# Designing a minibinder for a Lactobacillales protein

A leucine stands exposed on a helix at the heart of this site, with charged residues nearby and a histidine-bearing loop to one side. The target is a large polyvalent protein associated domain-containing protein from Lactobacillales. Every structure and binding outcome here comes from computation, not experiment.

Target: MRDEVKERLELLSAIHDLGYESLRYSIFNEHRPSEWETRIDYNPELELYEVYSTMDRASTGSIFKFKTFEEAKEKFIHNLKLTVFQNKTSVENGEVPEYPSPLWDKIEVDIENMRCIVEQEIKKRHFESLHYVLFDENKRLPWAFHLYQKNGKFYVDGRDDRSYIVGHSKEYDNFESAKKDFFDKLELVIESNKLNIQLGLPVEYSSPLWDEKGDD

Starting binder: SENLAELLIRMLKLILRAAKNADDDGSYEGYIIRKNFRKLKYVLEKKVGIDFSTLAKYADNDDEDYDFLDDVDPIDVDDAEKLIKILEEVLEKQ

The predicted pose of the binder on its target:
Amino acid sequence: MRDEVKERLELLSAIHDLGYESLRYSIFNEHRPSEWETRIDYNPELELYEVYSTMDRASTGSIFKFKTFEEAKEKFIHNLKLTVFQNKTSVENGEVPEYPSPLWDKIEVDIENMRCIVEQEIKKRHFESLHYVLFDENKRLPWAFHLYQKNGKFYVDGRDDRSYIVGHSKEYDNFESAKKDFFDKLELVIESNKLNIQLGLPVEYSSPLWDEKGDD
Amino acid sequence: SENLAELLIRMLKLILRAAKNADDDGSYEGYIIRKNFRKLKYVLEKKVGIDFSTLAKYADNDDEDYDFLDDVDPIDVDDAEKLIKILEEVLEKQ
Repeated sequence: MRDEVKERLELLSAIHDLGYESLRYSIFNEHRPSEWETRIDYNPELELYEVYSTMDRASTGSIFKFKTFEEAKEKFIHNLKLTVFQNKTSVENGEVPEYPSPLWDKIEVDIENMRCIVEQEIKKRHFESLHYVLFDENKRLPWAFHLYQKNGKFYVDGRDDRSYIVGHSKEYDNFESAKKDFFDKLELVIESNKLNIQLGLPVEYSSPLWDEKGDD
Repeated sequence: SENLAELLIRMLKLILRAAKNADDDGSYEGYIIRKNFRKLKYVLEKKVGIDFSTLAKYADNDDEDYDFLDDVDPIDVDDAEKLIKILEEVLEKQ
């Protein structure tokens, strides 16, 4: 006797083990077909498993039929892997993938490179003493400027002494525009704190960029 | 060494730079502008010794209690540029 609950759990476990939760799939017709979706269904009248993918506008591609769950599972997982491979290849070739996903969005893969680029620029400008946070949206550093990625977009904001956003975050389509705004904000805070020192007003925090160093 | 007038012009240029980058009052630039404009207004009124009647000639209002600096919108680039020009002219006459 077929145990659909057990079969569903095995498929979900395999998806989880591969890190494929963000892919579009349907297990045993759990929802209406969507476009670009990998599907595995069971036909009780034929006593067969059916594995197929949908296309643009959710039309059905070739249907592969299997007598056993293990054969169908193998094909279903293979088709998911193929989806990842094809969409990674599209992004690498500068083409538009079938849909957005952390499995092939260049931004998700490139975060460490972007962090390194920003850190290098910080060193060149001698901004190491400033409070900033890169690609760690929830890190709590008082008076920090943040640059981070979320849902395929970039965000820049400044935080107060309790790490709440001052005003609102600015959203950008690309890294270079967000990086420019991030450094523009850092330059504003430097000049503002230099003025505070000259006016005898408190600064947000101590930094050699605006403190007058004591002489030796 | 920077005298007080030069410092005030630099404060206004910071405000102008922030205003050019601000998208609205709720941005970080809006916060910086408001914070520094309050400081600027205090310094202009109390420490520079600029005669308030000199500034009032640029006011749109003949109310004797009118405070020109309260009516300036520091996030508005045109207002900020107008104020810089006024201060540069006043400081050149000194």

The binder meets the target with two helices and their connecting loop. Each mutant is made from, and compared with, the current lead, initially the starting binder.

## The binder's loop and flanking helices

Binder loop residue D23 only grazes target H168 and K170. If we swap in D23A, does the binder hold on any differently?

Yes, it is predicted to lose hold, and no reliable pose emerges. The aspartate may support the loop's shape or complement the nearby lysine, which alanine cannot do.

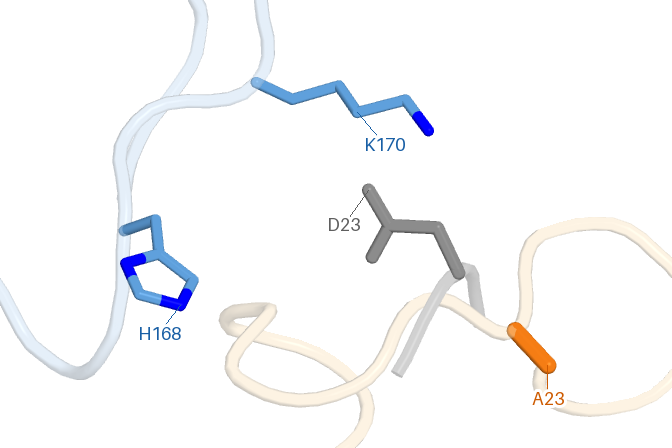
D23A near target H168 and K170, with the old side chain gray, the new one orange and target residues blue. These views use one predicted model apiece and draw its polar contacts as dashes; some don't hold up in repeat predictions, and the text doesn't count them.

Y31, in the binder's second helix, rests against target V166. Does Y31D weaken or strengthen the grip?

It strengthens the predicted grip, and this mutant becomes the current lead. D31 still touches V166, while binder K35 loses its salt bridge to target E204. These contacts do not explain the gain, though the ring appears dispensable.

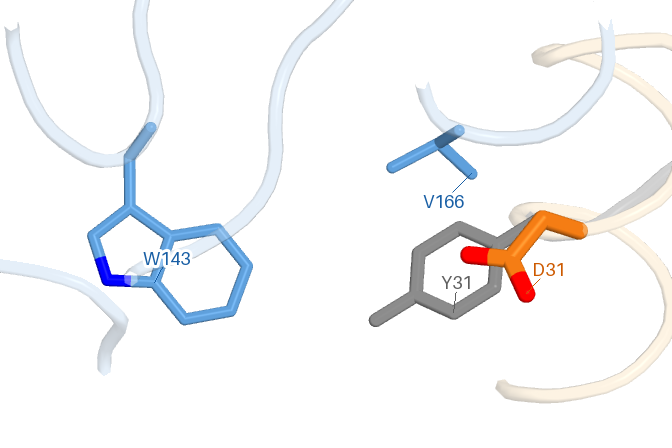
Y31D with target W143 and V166.

M11, in the binder's first helix, lies against target L195 and L199. Does M11Q improve complementarity?

No, predicted binding worsens sharply, leaving no trustworthy pose. Glutamine is similar in length, but its polar amide probably suits these leucines poorly.

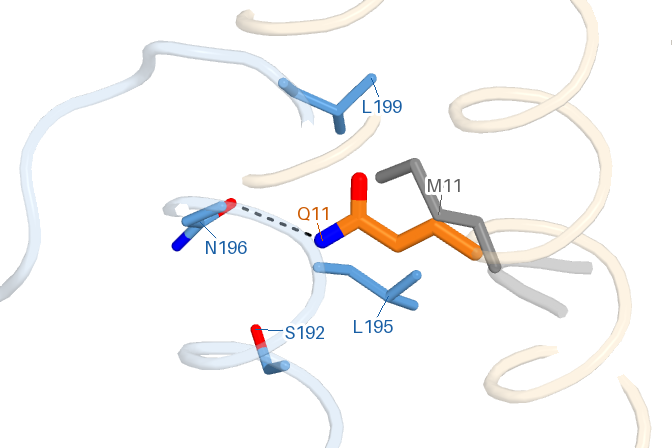
M11Q with target S192, L195, N196 and L199.

Binder S27 skims target V166, G167 and H168, and binder N36 brushes S192. If we make S27N/N36L, do we lose affinity?

No, predicted affinity is about the same, and the lead stays. N27 skims the same loop and L36 just reaches L195. Binder E29 gains packing on K185, while L14, N21 and Y28 each lose some contact. Both mutated positions seem peripheral, although opposing effects could cancel.

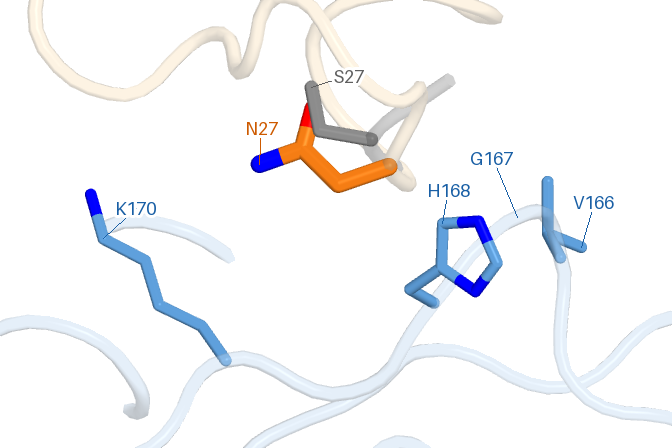
S27N with target V166, G167, H168 and K170.

## Polar side chains along the binder's helices

Binder E2 hardly meets target Q198, while R17 in the first helix leans on L188. What does E2H/R17N mean for binding?

Predicted binding is greatly reduced, with no dependable pose. Losing arginine's long aliphatic stem may uncover L188, but the two mutations cannot be judged separately.

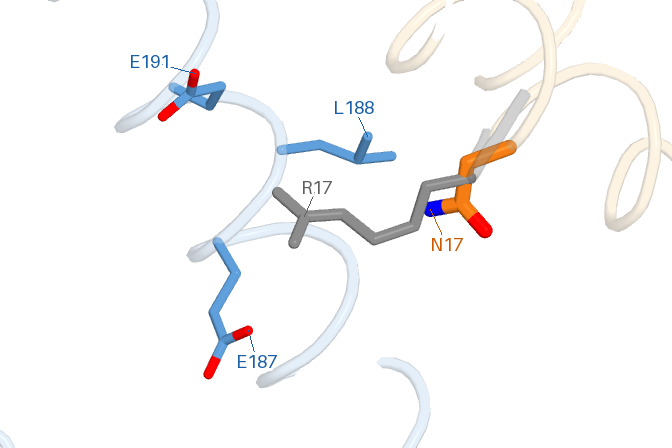
R17N with target E187, L188 and E191.

K35, in the binder's second helix, now makes only glancing contact with target W143. Does swapping in K35M change the hold?

Yes, the modelled hold is weaker. M35 merely brushes S192. The positive charge may help near target E204 even without a steady salt bridge, but the contacts leave this unsettled.

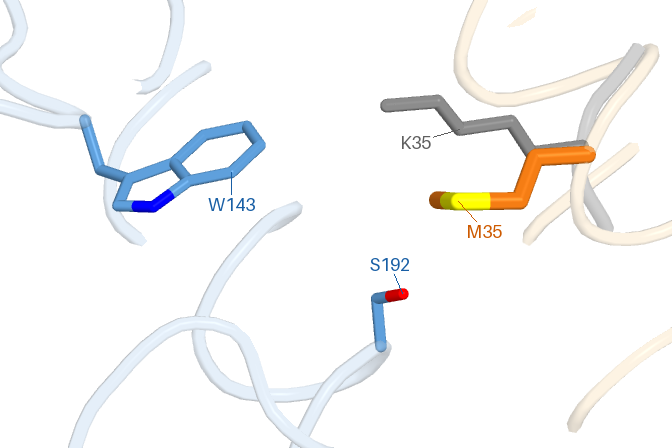
K35M with target W143 and S192.

E29, in the same binder helix, forms a salt bridge with target K185 but sits near the like-charged D181. Does E29Q loosen or tighten the grip?

It loosens the predicted grip drastically, and no convincing pose remains. Glutamine keeps the shape but drops the charge, suggesting that attraction to K185 outweighs repulsion from D181.

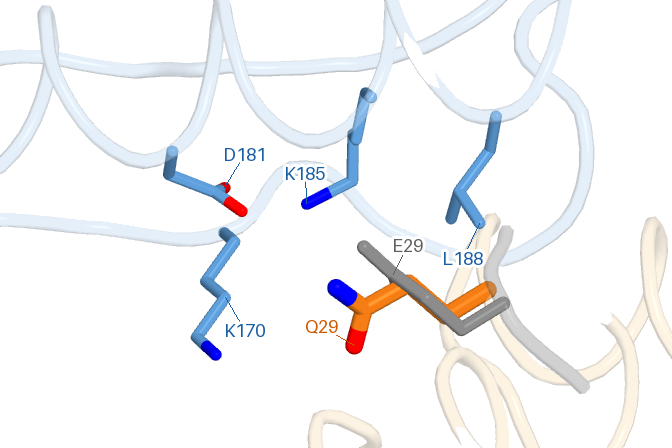
E29Q with target K170, D181, K185 and L188.

In the binder's first helix, L8 has no steady target contact, and N21 shares a backbone hydrogen bond with target K170. Does L8Y/N21S improve the fit?

No, computed binding is far worse, without a reliable pose. Tyrosine might disturb the binder's own packing, or serine might be too short to serve this edge; either could be responsible.

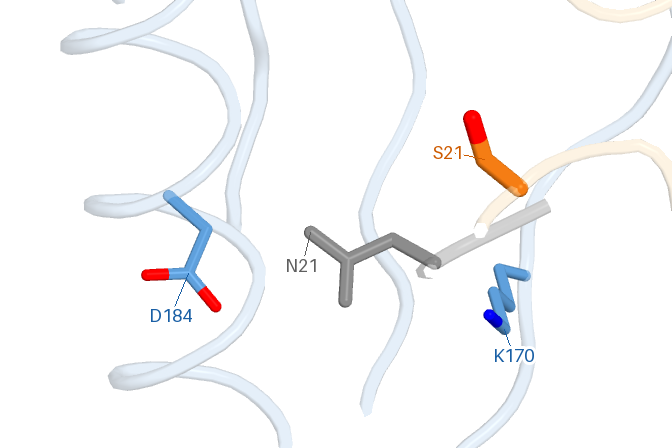
N21S with target K170 and D184.

## Around the target's histidine loop

Y28, in the binder's second helix, nestles against target F145, V166 and K185. Does Y28W cost affinity?

No, predicted affinity rises, making this the current lead. W28 keeps those partners and also reaches G158 and L188, so the larger ring probably fills the hollow better. Binder D23 and N36 gain hydrogen bonds to target H168 and S192 respectively, while G26 loses its backbone bond to H168.

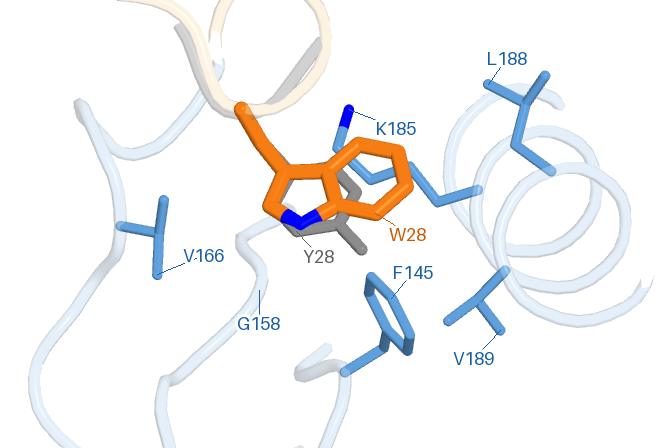
Y28W with target F145, G158, V166, K185, L188 and V189.

Binder N21 now just brushes target D184 and L188, and binder loop residue G26 skims G167 and H168. What follows from N21K/G26N?

Predicted binding is enhanced, and both mutations join the current lead. K21 packs against D184, forms a salt bridge with it and makes a backbone hydrogen bond with K170. N26 rests on G167 and has a backbone hydrogen bond with H168. Binder K47 gains a bond to the backbone of target L199, while E2, R17 and A18 lose contacts. Either new residue could be anchoring this edge, so the credit belongs to the pair.

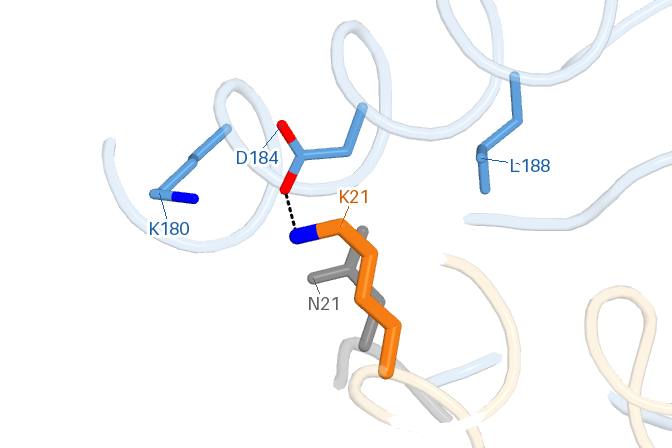
N21K with target K180, D184 and L188.

Binder D23 now hydrogen-bonds to target H168 and rests on K170, while K41 in the second helix has no lasting target contact. With D23E/K41Q, does the binder hold on differently?

Yes, it is expected to lose hold. E23 still touches K170 but loses the H168 bond, and Q41 stays clear of the target. Binder R17 gains a salt bridge to E187, and K39 a hydrogen bond to S192. Together with D23A, this suggests that aspartate's length and charge both matter, though K41Q may contribute.

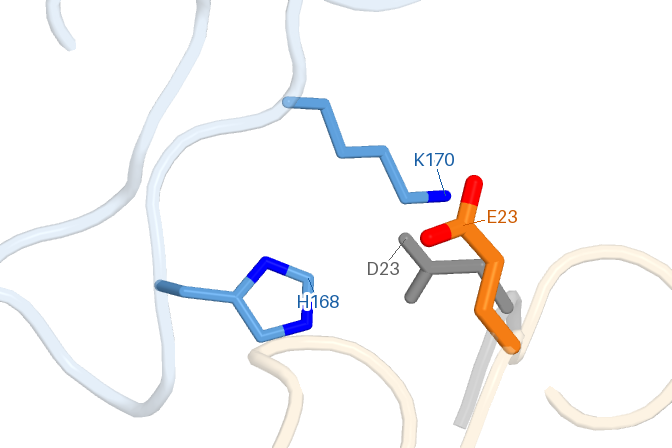
D23E with target H168 and K170.

## Along the target's leucine-rich helix

K47, in the binder's second helix, hydrogen-bonds to the backbone of target L199. Does K47H weaken or strengthen the grip?

It weakens the predicted grip. H47 makes no steady contact, although binder I32 picks up S192. Histidine probably lacks the reach to meet the end of the target helix.

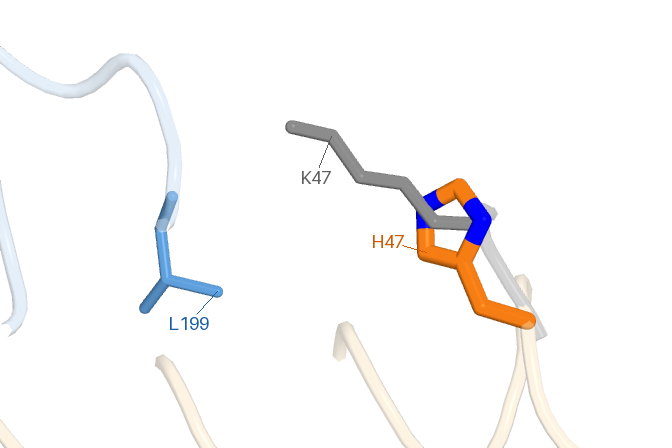
K47H with target L199.

L14, in the binder's first helix, sits among target L188, E191, S192 and L195. Does L14K improve complementarity?

No, modelled binding worsens severely. K14 touches only E191. Binder R10 loses its E191 salt bridge and L195 packing, and D23 loses its H168 bond, while K39 gains contact with L199. A charge between the target's leucines is probably too costly, even with a glutamate nearby.

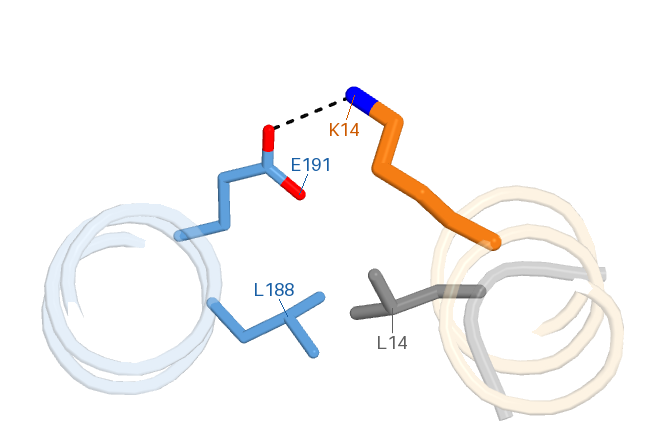
L14K with target L188 and E191, showing the old binder laid onto the new pose.

I32, in the binder's second helix, presses on target L188. If we make I32F, do we lose affinity?

No, computed affinity is essentially kept, and the lead is unchanged. F32 touches L188 and S192. Binder L7, W28 and K39 add packing, while D23 stops packing against K170. There seems to be room for a ring, but little reward.

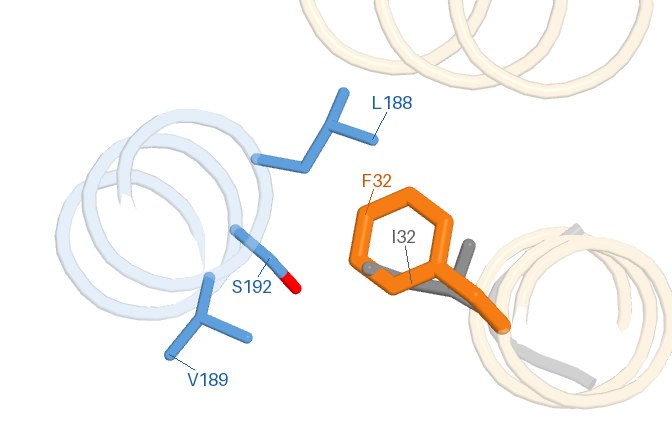
I32F with target L188, V189 and S192.

L7, in the binder's first helix, lies on target Q198 and L199. What is the binding consequence of L7V?

Predicted binding is about unaltered, so the lead stays. V7 keeps both partners, and binder E2 gains a hydrogen bond to Q198. A smaller hydrophobic side chain apparently suffices here.

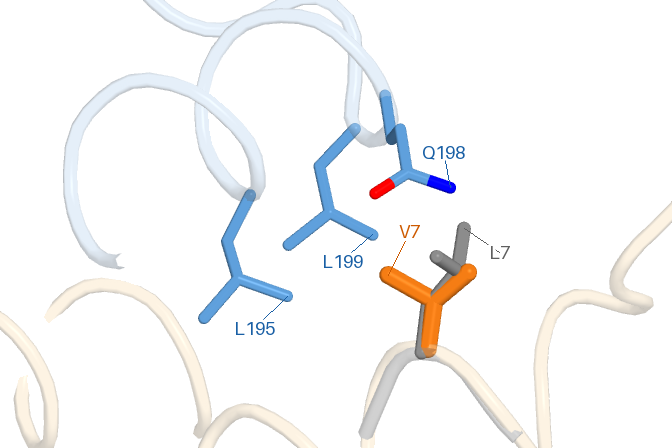
L7V with target L195, Q198 and L199.

## What the target wants

The best design carries N21K/G26N/Y28W/Y31D. It has a confidently modelled interface and is predicted to bind far better than the starting binder.

Final binder: SENLAELLIRMLKLILRAAKKADDDNSWEGDIIRKNFRKLKYVLEKKVGIDFSTLAKYADNDDEDYDFLDDVDPIDVDDAEKLIKILEEVLEKQ

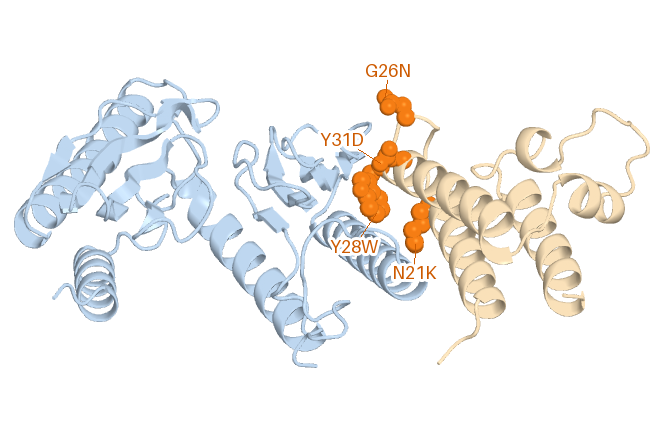
The whole final complex, with the target pale blue, the binder pale orange and side chains that differ from the start as orange spheres.

The predictions favor hydrophobic side chains at binder positions 11 and 14, covering target L188, L195 and L199, and tryptophan at 28, reaching toward F145 and V166. Positions 7 and 32 tolerate the hydrophobic size changes tried, and aspartate does better than tyrosine at 31.

Around this core, they favor binder E29 opposite target K185, D23 beside H168, and K47 reaching the L199 backbone. K21 facing target D184 and N26 against the histidine loop are supported as a pair. Keeping binder K35 is also favored, as is R17, less certainly. The changes to avoid are polar or charged residues at 11 and 14, neutralizing 29 or 35, and shortening 23 or 47.